The target is chorismate mutase from Alphaproteobacteria.

Target sequence: MTSYKPAQDCNSMAELRLEIDAIDMALVDLLARRAGYIDRAVDLKPTEGLPARIPARVNEVLANVSKRAAESGLDPQLAETLWTELIEWSIQRESDTLGG

Starting antibody Fv, numbered sequentially along each chain: VH: EVQLQQSGPELVKPGASVKISCKASGYIFTYDNIHWVKQSHGKSLEWVGYTDRVTGYKGYNQKFKSKATLTLDNSSRTAYMELRSLTSEDSAVYYCVRGVDDGDKANYFYWGQGTTLTVSS VL: DIKMTQSPSSMYASLGERVTITCKASQGIYDYLSWFQQKPGKSPKTLIYRASNLADGVPSRFSGSGSGQDYSLTISSLEYEDMGIYYCLQSLTDTATFGAGTKLELK

Predicted complex (target, then binder):
Amino acid sequence: MTSYKPAQDCNSMAELRLEIDAIDMALVDLLARRAGYIDRAVDLKPTEGLPARIPARVNEVLANVSKRAAESGLDPQLAETLWTELIEWSIQRESDTLGG
Amino acid sequence: EVQLQQSGPELVKPGASVKISCKASGYIFTYDNIHWVKQSHGKSLEWVGYTDRVTGYKGYNQKFKSKATLTLDNSSRTAYMELRSLTSEDSAVYYCVRGVDDGDKANYFYWGQGTTLTVSS
Amino acid sequence: DIKMTQSPSSMYASLGERVTITCKASQGIYDYLSWFQQKPGKSPKTLIYRASNLADGVPSRFSGSGSGQDYSLTISSLEYEDMGIYYCLQSLTDTATFGAGTKLELK
């Protein structure tokens, strides 16, 4: 686990930006891993007869991430906005391969 | 308690358009899909389409894609279905149906009271 | 589109009888299936969601079962107020589809 300097201990914008940049790199790595699972879903969904878009599942995911955001002190609206983009990107990527 | 209130009956001439509304009150739905359903007199239910209220995604039954337009006004918690180029075959009761997804329940449907549309010369 | 084949199209049954209505999907629908009851002159009412969960306020004589492509609605002991038309709906895909309905009448 990477240790980040607490925000209150950053004594300059340069120090603060180093911590933010490090967090952003970790976020990109997690998103890349998430995209790898979306690519795997392209292989699995045809074998299980599942469509790229399941309407109830889309909103279930949004509800789950909004709940986790509230529990973690992140604005649930920010999580909803981010995951709407991620979900729609993922469905489009799956649909481009699955034909639909 | 959830209540879905649809706009009142419509009597219209062929070729006109009509916009049917569906307003939710009582419960606040965080995540829901708003569906529209047609029932001609003495006939079974036909699914028209849906809107995901949060993402804005819309799915249509291909039969209705050139007939119906689905819109939302989230500030008033109101969904709309516009039917255009009306003919006598469009005479039916139209229902709005809200499918609620809250993590514990998926696809729990609440039905509006229906809106009767009569298309007559 | 996923076809929903509902059986029977109509039936007569006696008070107290066990009644079973079936829906068969043209592919697996992973329990994204609802059952509705429509009484004359009324809007439909949800009986069962996600194949087997009893909706709020619905009598316990109603139950849903099945998986994959094959689903059933059962009324364990028919009551007079159960007369009406019953519909299933799949909502797995972004093009939901109803069964054709089953009219249940008192013998």

Every structure and binding effect described here is a computed prediction, with nothing measured.

The first variant is light-chain Y30H, in CDR-L1, where the tyrosine hydrogen-bonds to the backbone of target E48 and rests against L50. I'd call it a predicted winner for binding, and it becomes the running best. Histidine keeps both interactions and also fits against E48, while heavy-chain Y31 and N107 gain contact with target S66 and A56, respectively. The compact ring probably lets the antibody settle more closely.

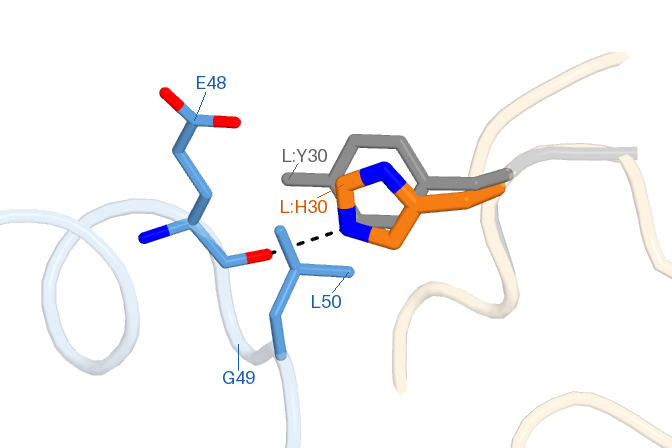
Light-chain Y30H beside target E48, G49 and L50, with the old side chain gray, the new one orange and the target's residues blue. Here and below, any dashes link polar atoms that lie close in one sampled model; a bond that most other predictions lack is treated as absent in the text.

Light-chain L92M, in CDR-L3, replaces a leucine that lies against target P51 and I54. The predicted outcome is essentially no change in affinity, so leucine stays. Methionine holds P51 but lets go of I54. Another nonpolar side chain of similar size seems adequate for this hydrophobic patch.

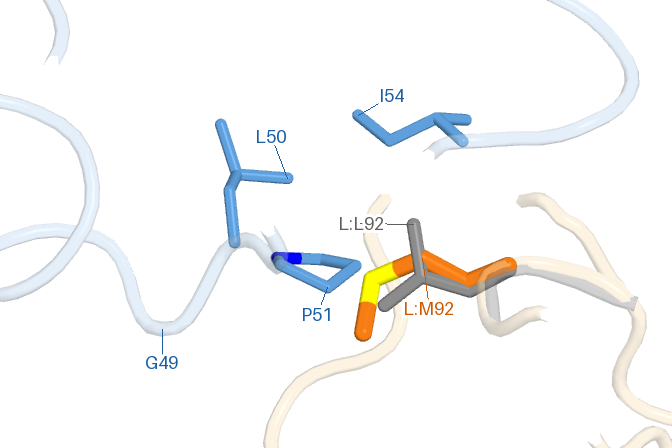
Light-chain L92M with target G49, L50, P51 and I54.

Light-chain Y32M removes a CDR-L1 ring that sits on target I54 and A56. Against the running best, computed affinity is far lower. The variant has no reliable pose, so I can't describe its contacts. A flexible methionine may be a poor substitute for tyrosine's broad, rigid face.

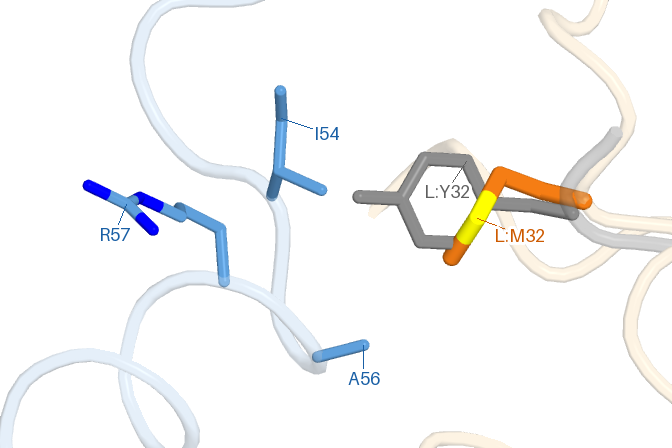
Light-chain Y32M laid onto the earlier design's pose, near target I54, A56 and R57.

Light-chain L92F and T93V come together, changing the leucine on target P51 and I54 and a threonine that only grazes P51, R53 and P55. This is likely a far poorer binder than the running best. The model cannot place it with confidence. Phenylalanine could be too bulky, but the blame can't be divided between the mutations.

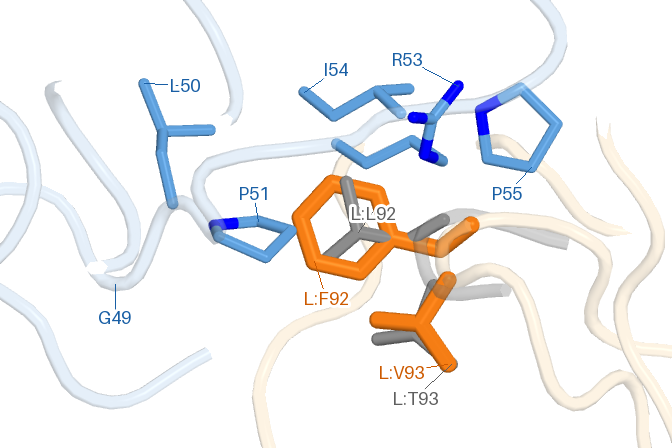
Light-chain L92F and T93V with the target loop around P51, R53, I54 and P55.

Light-chain L92R puts a positive charge in place of the leucine against target P51 and I54. According to the structural model, it sharply decreases binding. No dependable pose emerges. My reading is that a long, charged side chain pays to shed water here and gets little back from nonpolar neighbors.

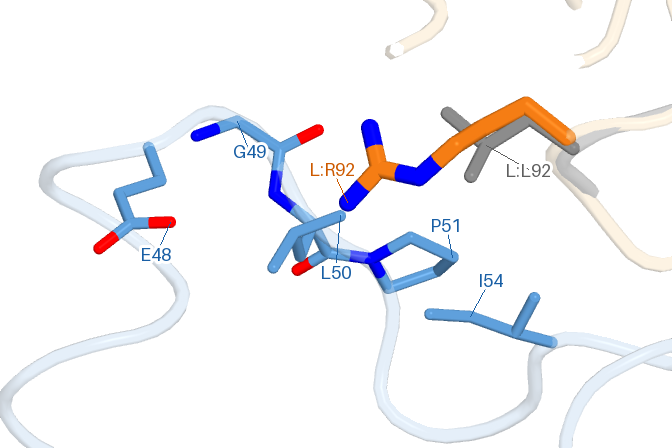
Light-chain L92R superimposed on the earlier design's pose, near target L50, P51 and I54.

The next variant pairs heavy-chain D52H with D101G. D52, in CDR-H2, just brushes target V58 and N59, while D101, in CDR-H3, leans on A56 and N59. I'd call the pair a predicted loser for binding.

H52 forms a hydrogen bond to target N59, but G101 only skims N59 and E60. Heavy-chain D102 picks up target A63 and light-chain D94 picks up R53, while heavy-chain N107 leaves A56. Losing the D101 side chain may outweigh the gains, though neither mutation is tested alone.

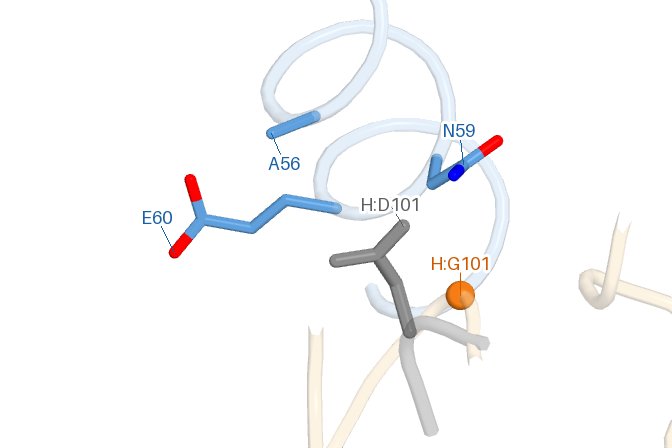
Heavy-chain D101G with target A56, N59 and E60.

Light-chain T93I changes the CDR-L3 threonine that lightly contacts target P51, R53 and P55. The prediction is a loss of affinity, so threonine stays. Isoleucine sits more firmly on P51, which looks helpful, and the contacts don't explain the drop.

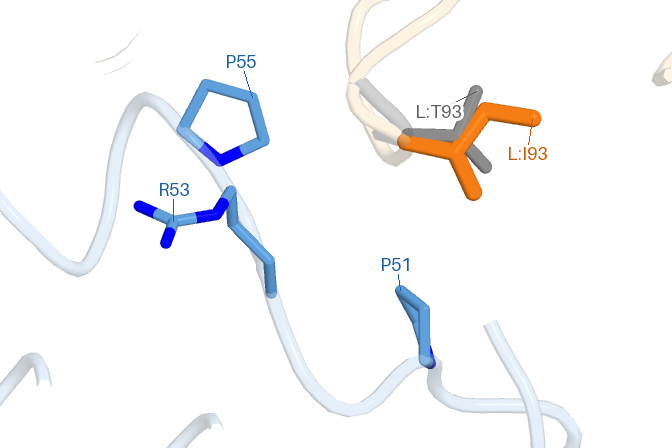
Light-chain T93I with target P51, R53 and P55.

Heavy-chain Y50W enlarges the CDR-H2 ring resting on target P55. Modelled affinity comes out lower than for the running best. Tryptophan keeps P55 and reaches R53, but heavy-chain N33 loses its hydrogen bond to target N59. The larger ring may disturb its neighbors more than the added contact is worth.

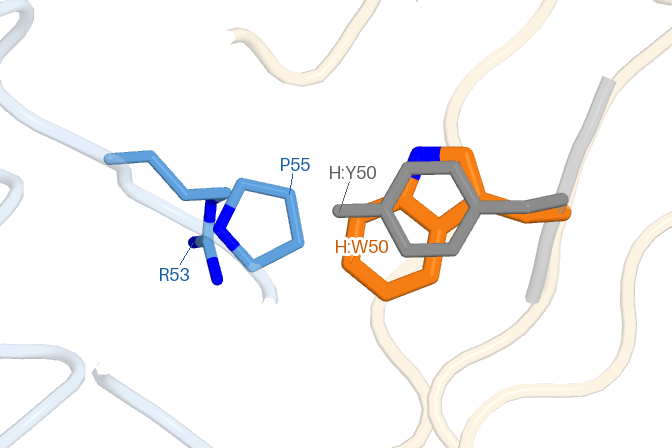
Heavy-chain Y50W with target R53 and P55.

Heavy-chain D52N swaps an acid for an amide at the position with only faint contact to target V58 and N59. It is predicted to bind better than the running best, and takes its place.

N52 hydrogen-bonds to target N59, and heavy-chain D101 now does too, although heavy-chain N33 gives up its bond to N59 and N107 loses target A56. An amide can both donate and accept hydrogen bonds, which plausibly suits an asparagine partner. The bond alone is no guarantee, since H52 also makes one in the earlier pair.

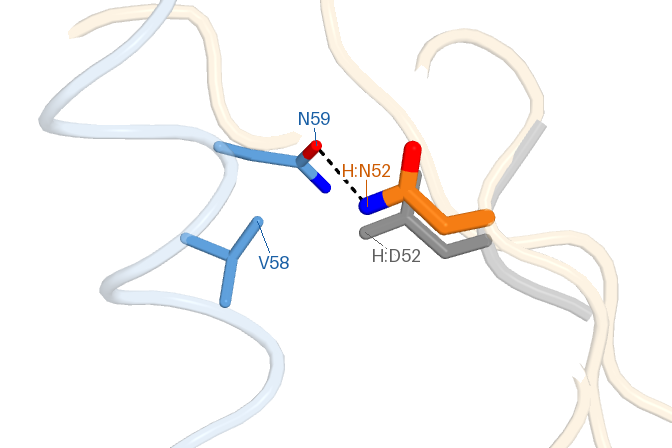
Heavy-chain D52N with target V58 and N59.

Heavy-chain Y31H alters a well-connected CDR-H1 tyrosine, which lies against target N59, L62, A63 and E80 and hydrogen-bonds to S66 and E80. According to the model, binding is about the same, and tyrosine is kept. Histidine retains N59, L62, A63 and the bond to E80, but loses S66. A smaller polar ring apparently does enough of the same job.

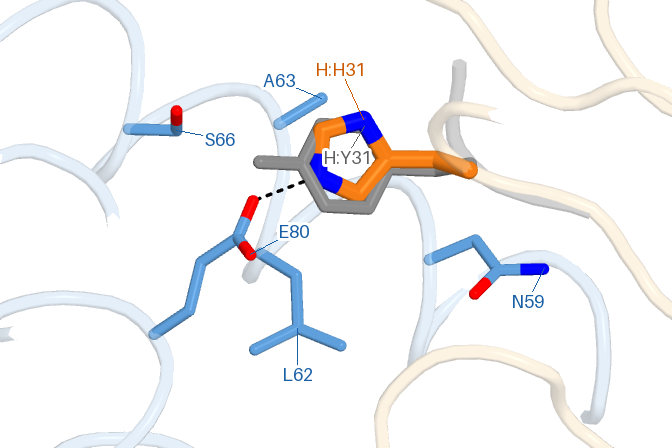
Heavy-chain Y31H with target N59, L62, A63, S66 and E80.

Light-chain L92Q puts a neutral polar group where leucine meets target P51 and I54. I'd expect this one to lose binding, going by the prediction. Glutamine keeps only P51, and light-chain H30 no longer fits against target E48. Methionine also loses I54 without a clear penalty, so polarity is the likelier problem.

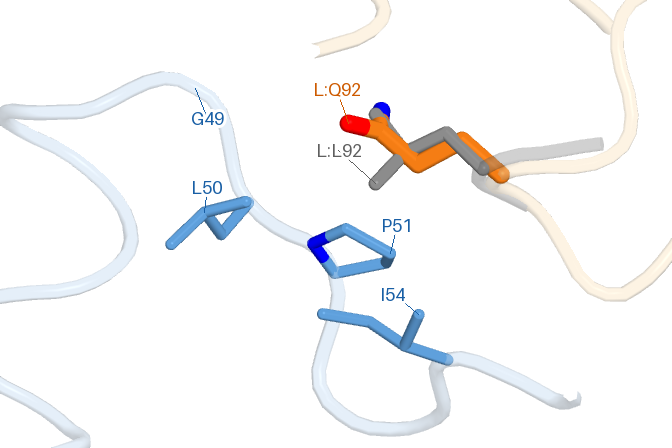
Light-chain L92Q with target G49, L50, P51 and I54.

Heavy-chain Y31H returns alongside light-chain S52T. The tyrosine spans target N59, L62, A63, S66 and E80, while the CDR-L2 serine has no lasting target contact. The predicted outcome is no real change in affinity, and neither mutation is adopted. H31 behaves as before and T52 makes no stable contact either, so S52T appears to add nothing.

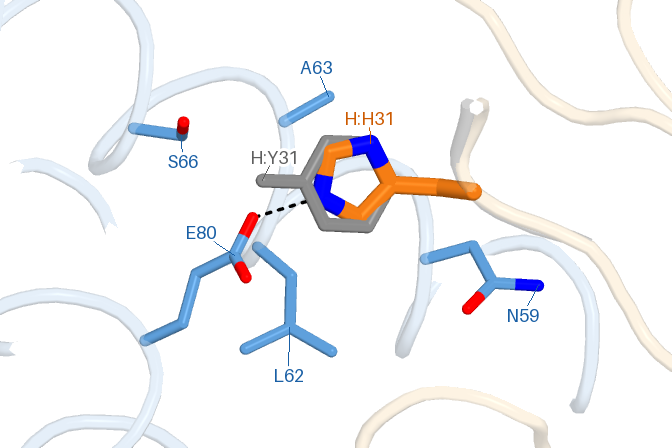
Heavy-chain Y31H, from the paired variant, with target N59, L62, A63, S66 and E80.

Heavy-chain Y31K and light-chain L92D introduce charges at separate sites, replacing the tyrosine bonded to target S66 and E80 and the leucine on P51 and I54. Computed affinity is far below the running best's. The pose is too uncertain to read. Aspartate on a nonpolar patch is a natural suspect, but losing the ring could matter too.

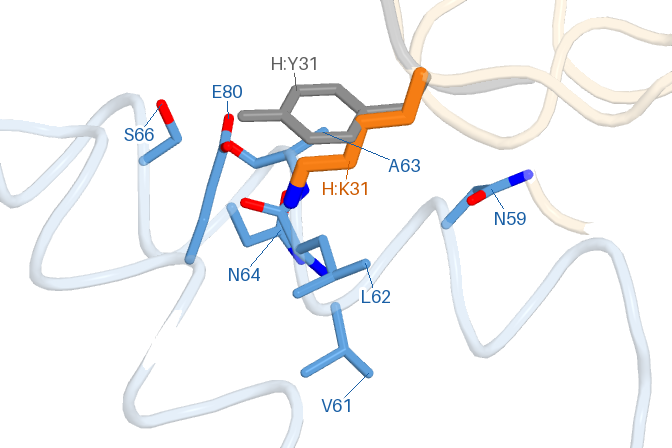
Heavy-chain Y31K laid onto the earlier design's pose, near target N59, L62, A63, S66 and E80.

Heavy-chain Y31R replaces that same tyrosine, with its hydrogen bonds to target S66 and E80, by arginine. This is likely a poorer binder than the running best. Arginine keeps N59, L62 and A63, bonds to S66 and even forms a salt bridge with E80, so the contacts alone don't account for it. Since histidine is tolerated, I suspect ring shape matters more here than charge pairing.

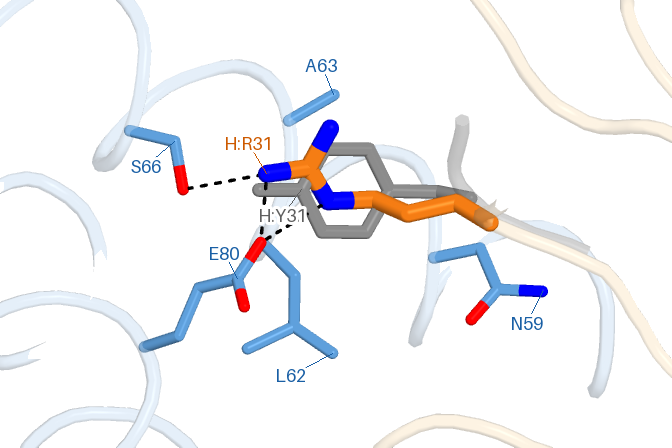
Heavy-chain Y31R with target N59, L62, A63, S66 and E80.

Light-chain L92Y tries an aromatic ring on its own in place of the leucine against target P51 and I54. The structural model has it decreasing binding by a large margin.

Tyrosine keeps both contacts, heavy-chain Y57 reaches target E88, and light-chain D94 forms a salt bridge with target R53. However, light-chain H30 loses its hold on target E48, hydrogen bond included, and heavy-chain D32 loses a backbone hydrogen bond involving target N59. The extra bulk probably shifts the antibody out of its preferred seat.

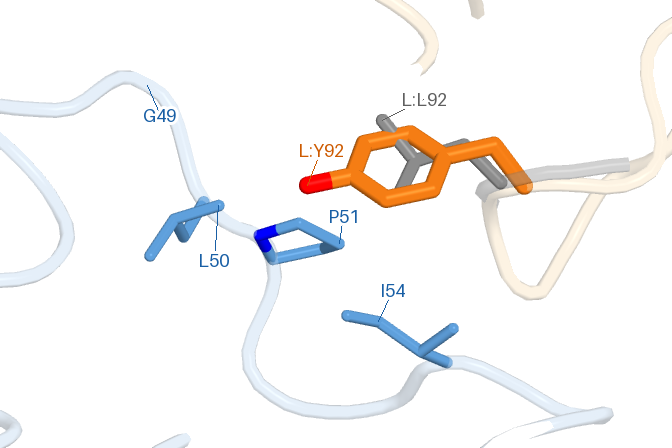
Light-chain L92Y with target G49, L50, P51 and I54.

Light-chain H30W revisits the histidine that bonds to the backbone of target E48 and touches E48 and L50. I'd call it neutral for predicted binding, so histidine stays. Tryptophan preserves these interactions, although heavy-chain D32 loses its backbone bond with target N59. Small size therefore seems not to be histidine's real advantage over tyrosine. Both histidine and tryptophan offer a ring NH and fit against E48, which may be what counts.

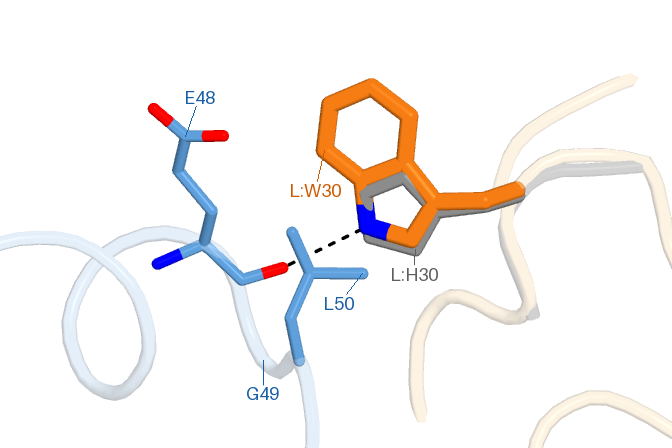
Light-chain H30W with target E48, G49 and L50.

Heavy-chain D101L replaces the aspartate that contacts target A56 and N59 and hydrogen-bonds to N59. The predicted outcome is a large loss of affinity. The model finds no trustworthy pose. Leucine's side chain cannot hydrogen-bond and is bulkier, so it may fit badly in the polar surroundings of N59.

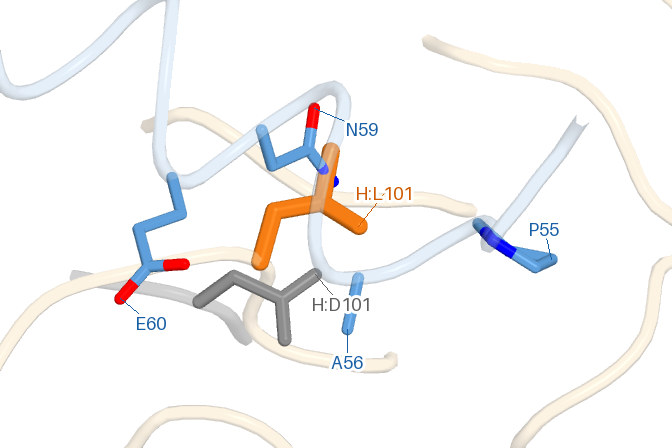
Heavy-chain D101L superimposed on the earlier design's pose, near target P55, A56, N59 and E60.

Heavy-chain G56R and Y57H change neighbors in CDR-H2, where the glycine has no persistent target contact and the tyrosine lies against target R53. Computed affinity is higher, and both mutations enter the running best.

H57 stays against target R53 and adds a hydrogen bond to it, while R56 makes no stable contact. Heavy-chain N33 regains its bond to target N59, and N107 regains A56. In exchange, heavy-chain D32 and D101 lose their bonds with target N59, and D101 leaves A56. A neutral histidine can accept a hydrogen bond from arginine, which could explain the gain, but R56 might contribute through loop shape or charge, and no variant separates them.

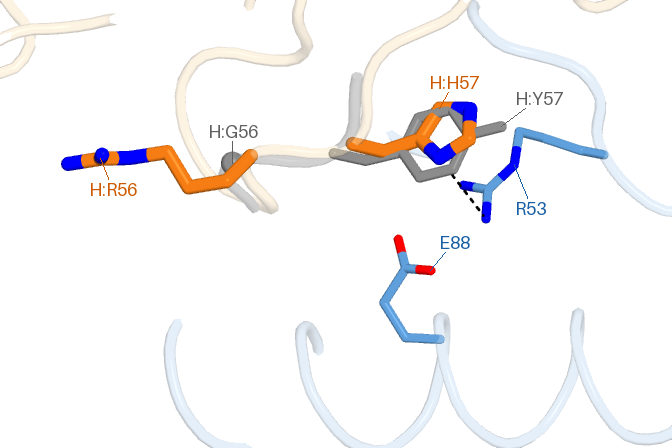
Heavy-chain G56R and Y57H with target R53 and E88.

That variant is the best overall, carrying light-chain Y30H and heavy-chain D52N, G56R and Y57H. It is predicted to bind far better than the starting antibody, with a confidently modelled interface.

Final sequence: VH: EVQLQQSGPELVKPGASVKISCKASGYIFTYDNIHWVKQSHGKSLEWVGYTNRVTRHKGYNQKFKSKATLTLDNSSRTAYMELRSLTSEDSAVYYCVRGVDDGDKANYFYWGQGTTLTVSS VL: DIKMTQSPSSMYASLGERVTITCKASQGIHDYLSWFQQKPGKSPKTLIYRASNLADGVPSRFSGSGSGQDYSLTISSLEYEDMGIYYCLQSLTDTATFGAGTKLELK

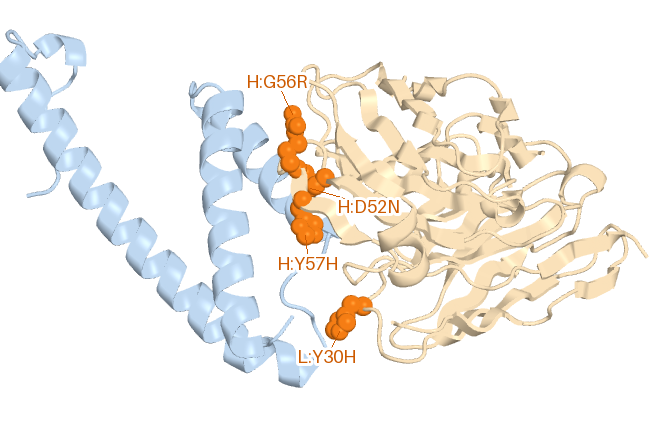
The whole final complex, with the target pale blue, the binder pale orange and side chains that differ from the start as orange spheres.

Along the target's E48 to A56 stretch, the predictions favor close light-chain packing. Position 30 does best with histidine or tryptophan, bonded to the E48 backbone and resting on L50. Position 32 favors its tyrosine over I54 and A56, and position 92 wants a medium-sized nonpolar side chain, leucine or methionine, against P51.

On the heavy chain, they favor a polar ring at 31, tyrosine or histidine, lying on target L62 and A63 and bonding to E80. Target N59 is best served by compact polar partners: heavy-chain N33 and N52 bond to it, with D101 alongside. Heavy-chain Y50 covers target P55, and H57, tested only with R56, engages target R53. Heavy-chain V54 (target L62 and E80), T55 (T84 and E88) and N107 (A56) complete the interface but are never varied.

The predictions argue against polar, charged or aromatic residues at light-chain 92, methionine at light-chain 32 and isoleucine at light-chain 93. On the heavy chain, they disfavor arginine at 31, tryptophan at 50 and leucine at 101. An added contact, even a salt bridge, is not enough here unless the rest of the fit holds.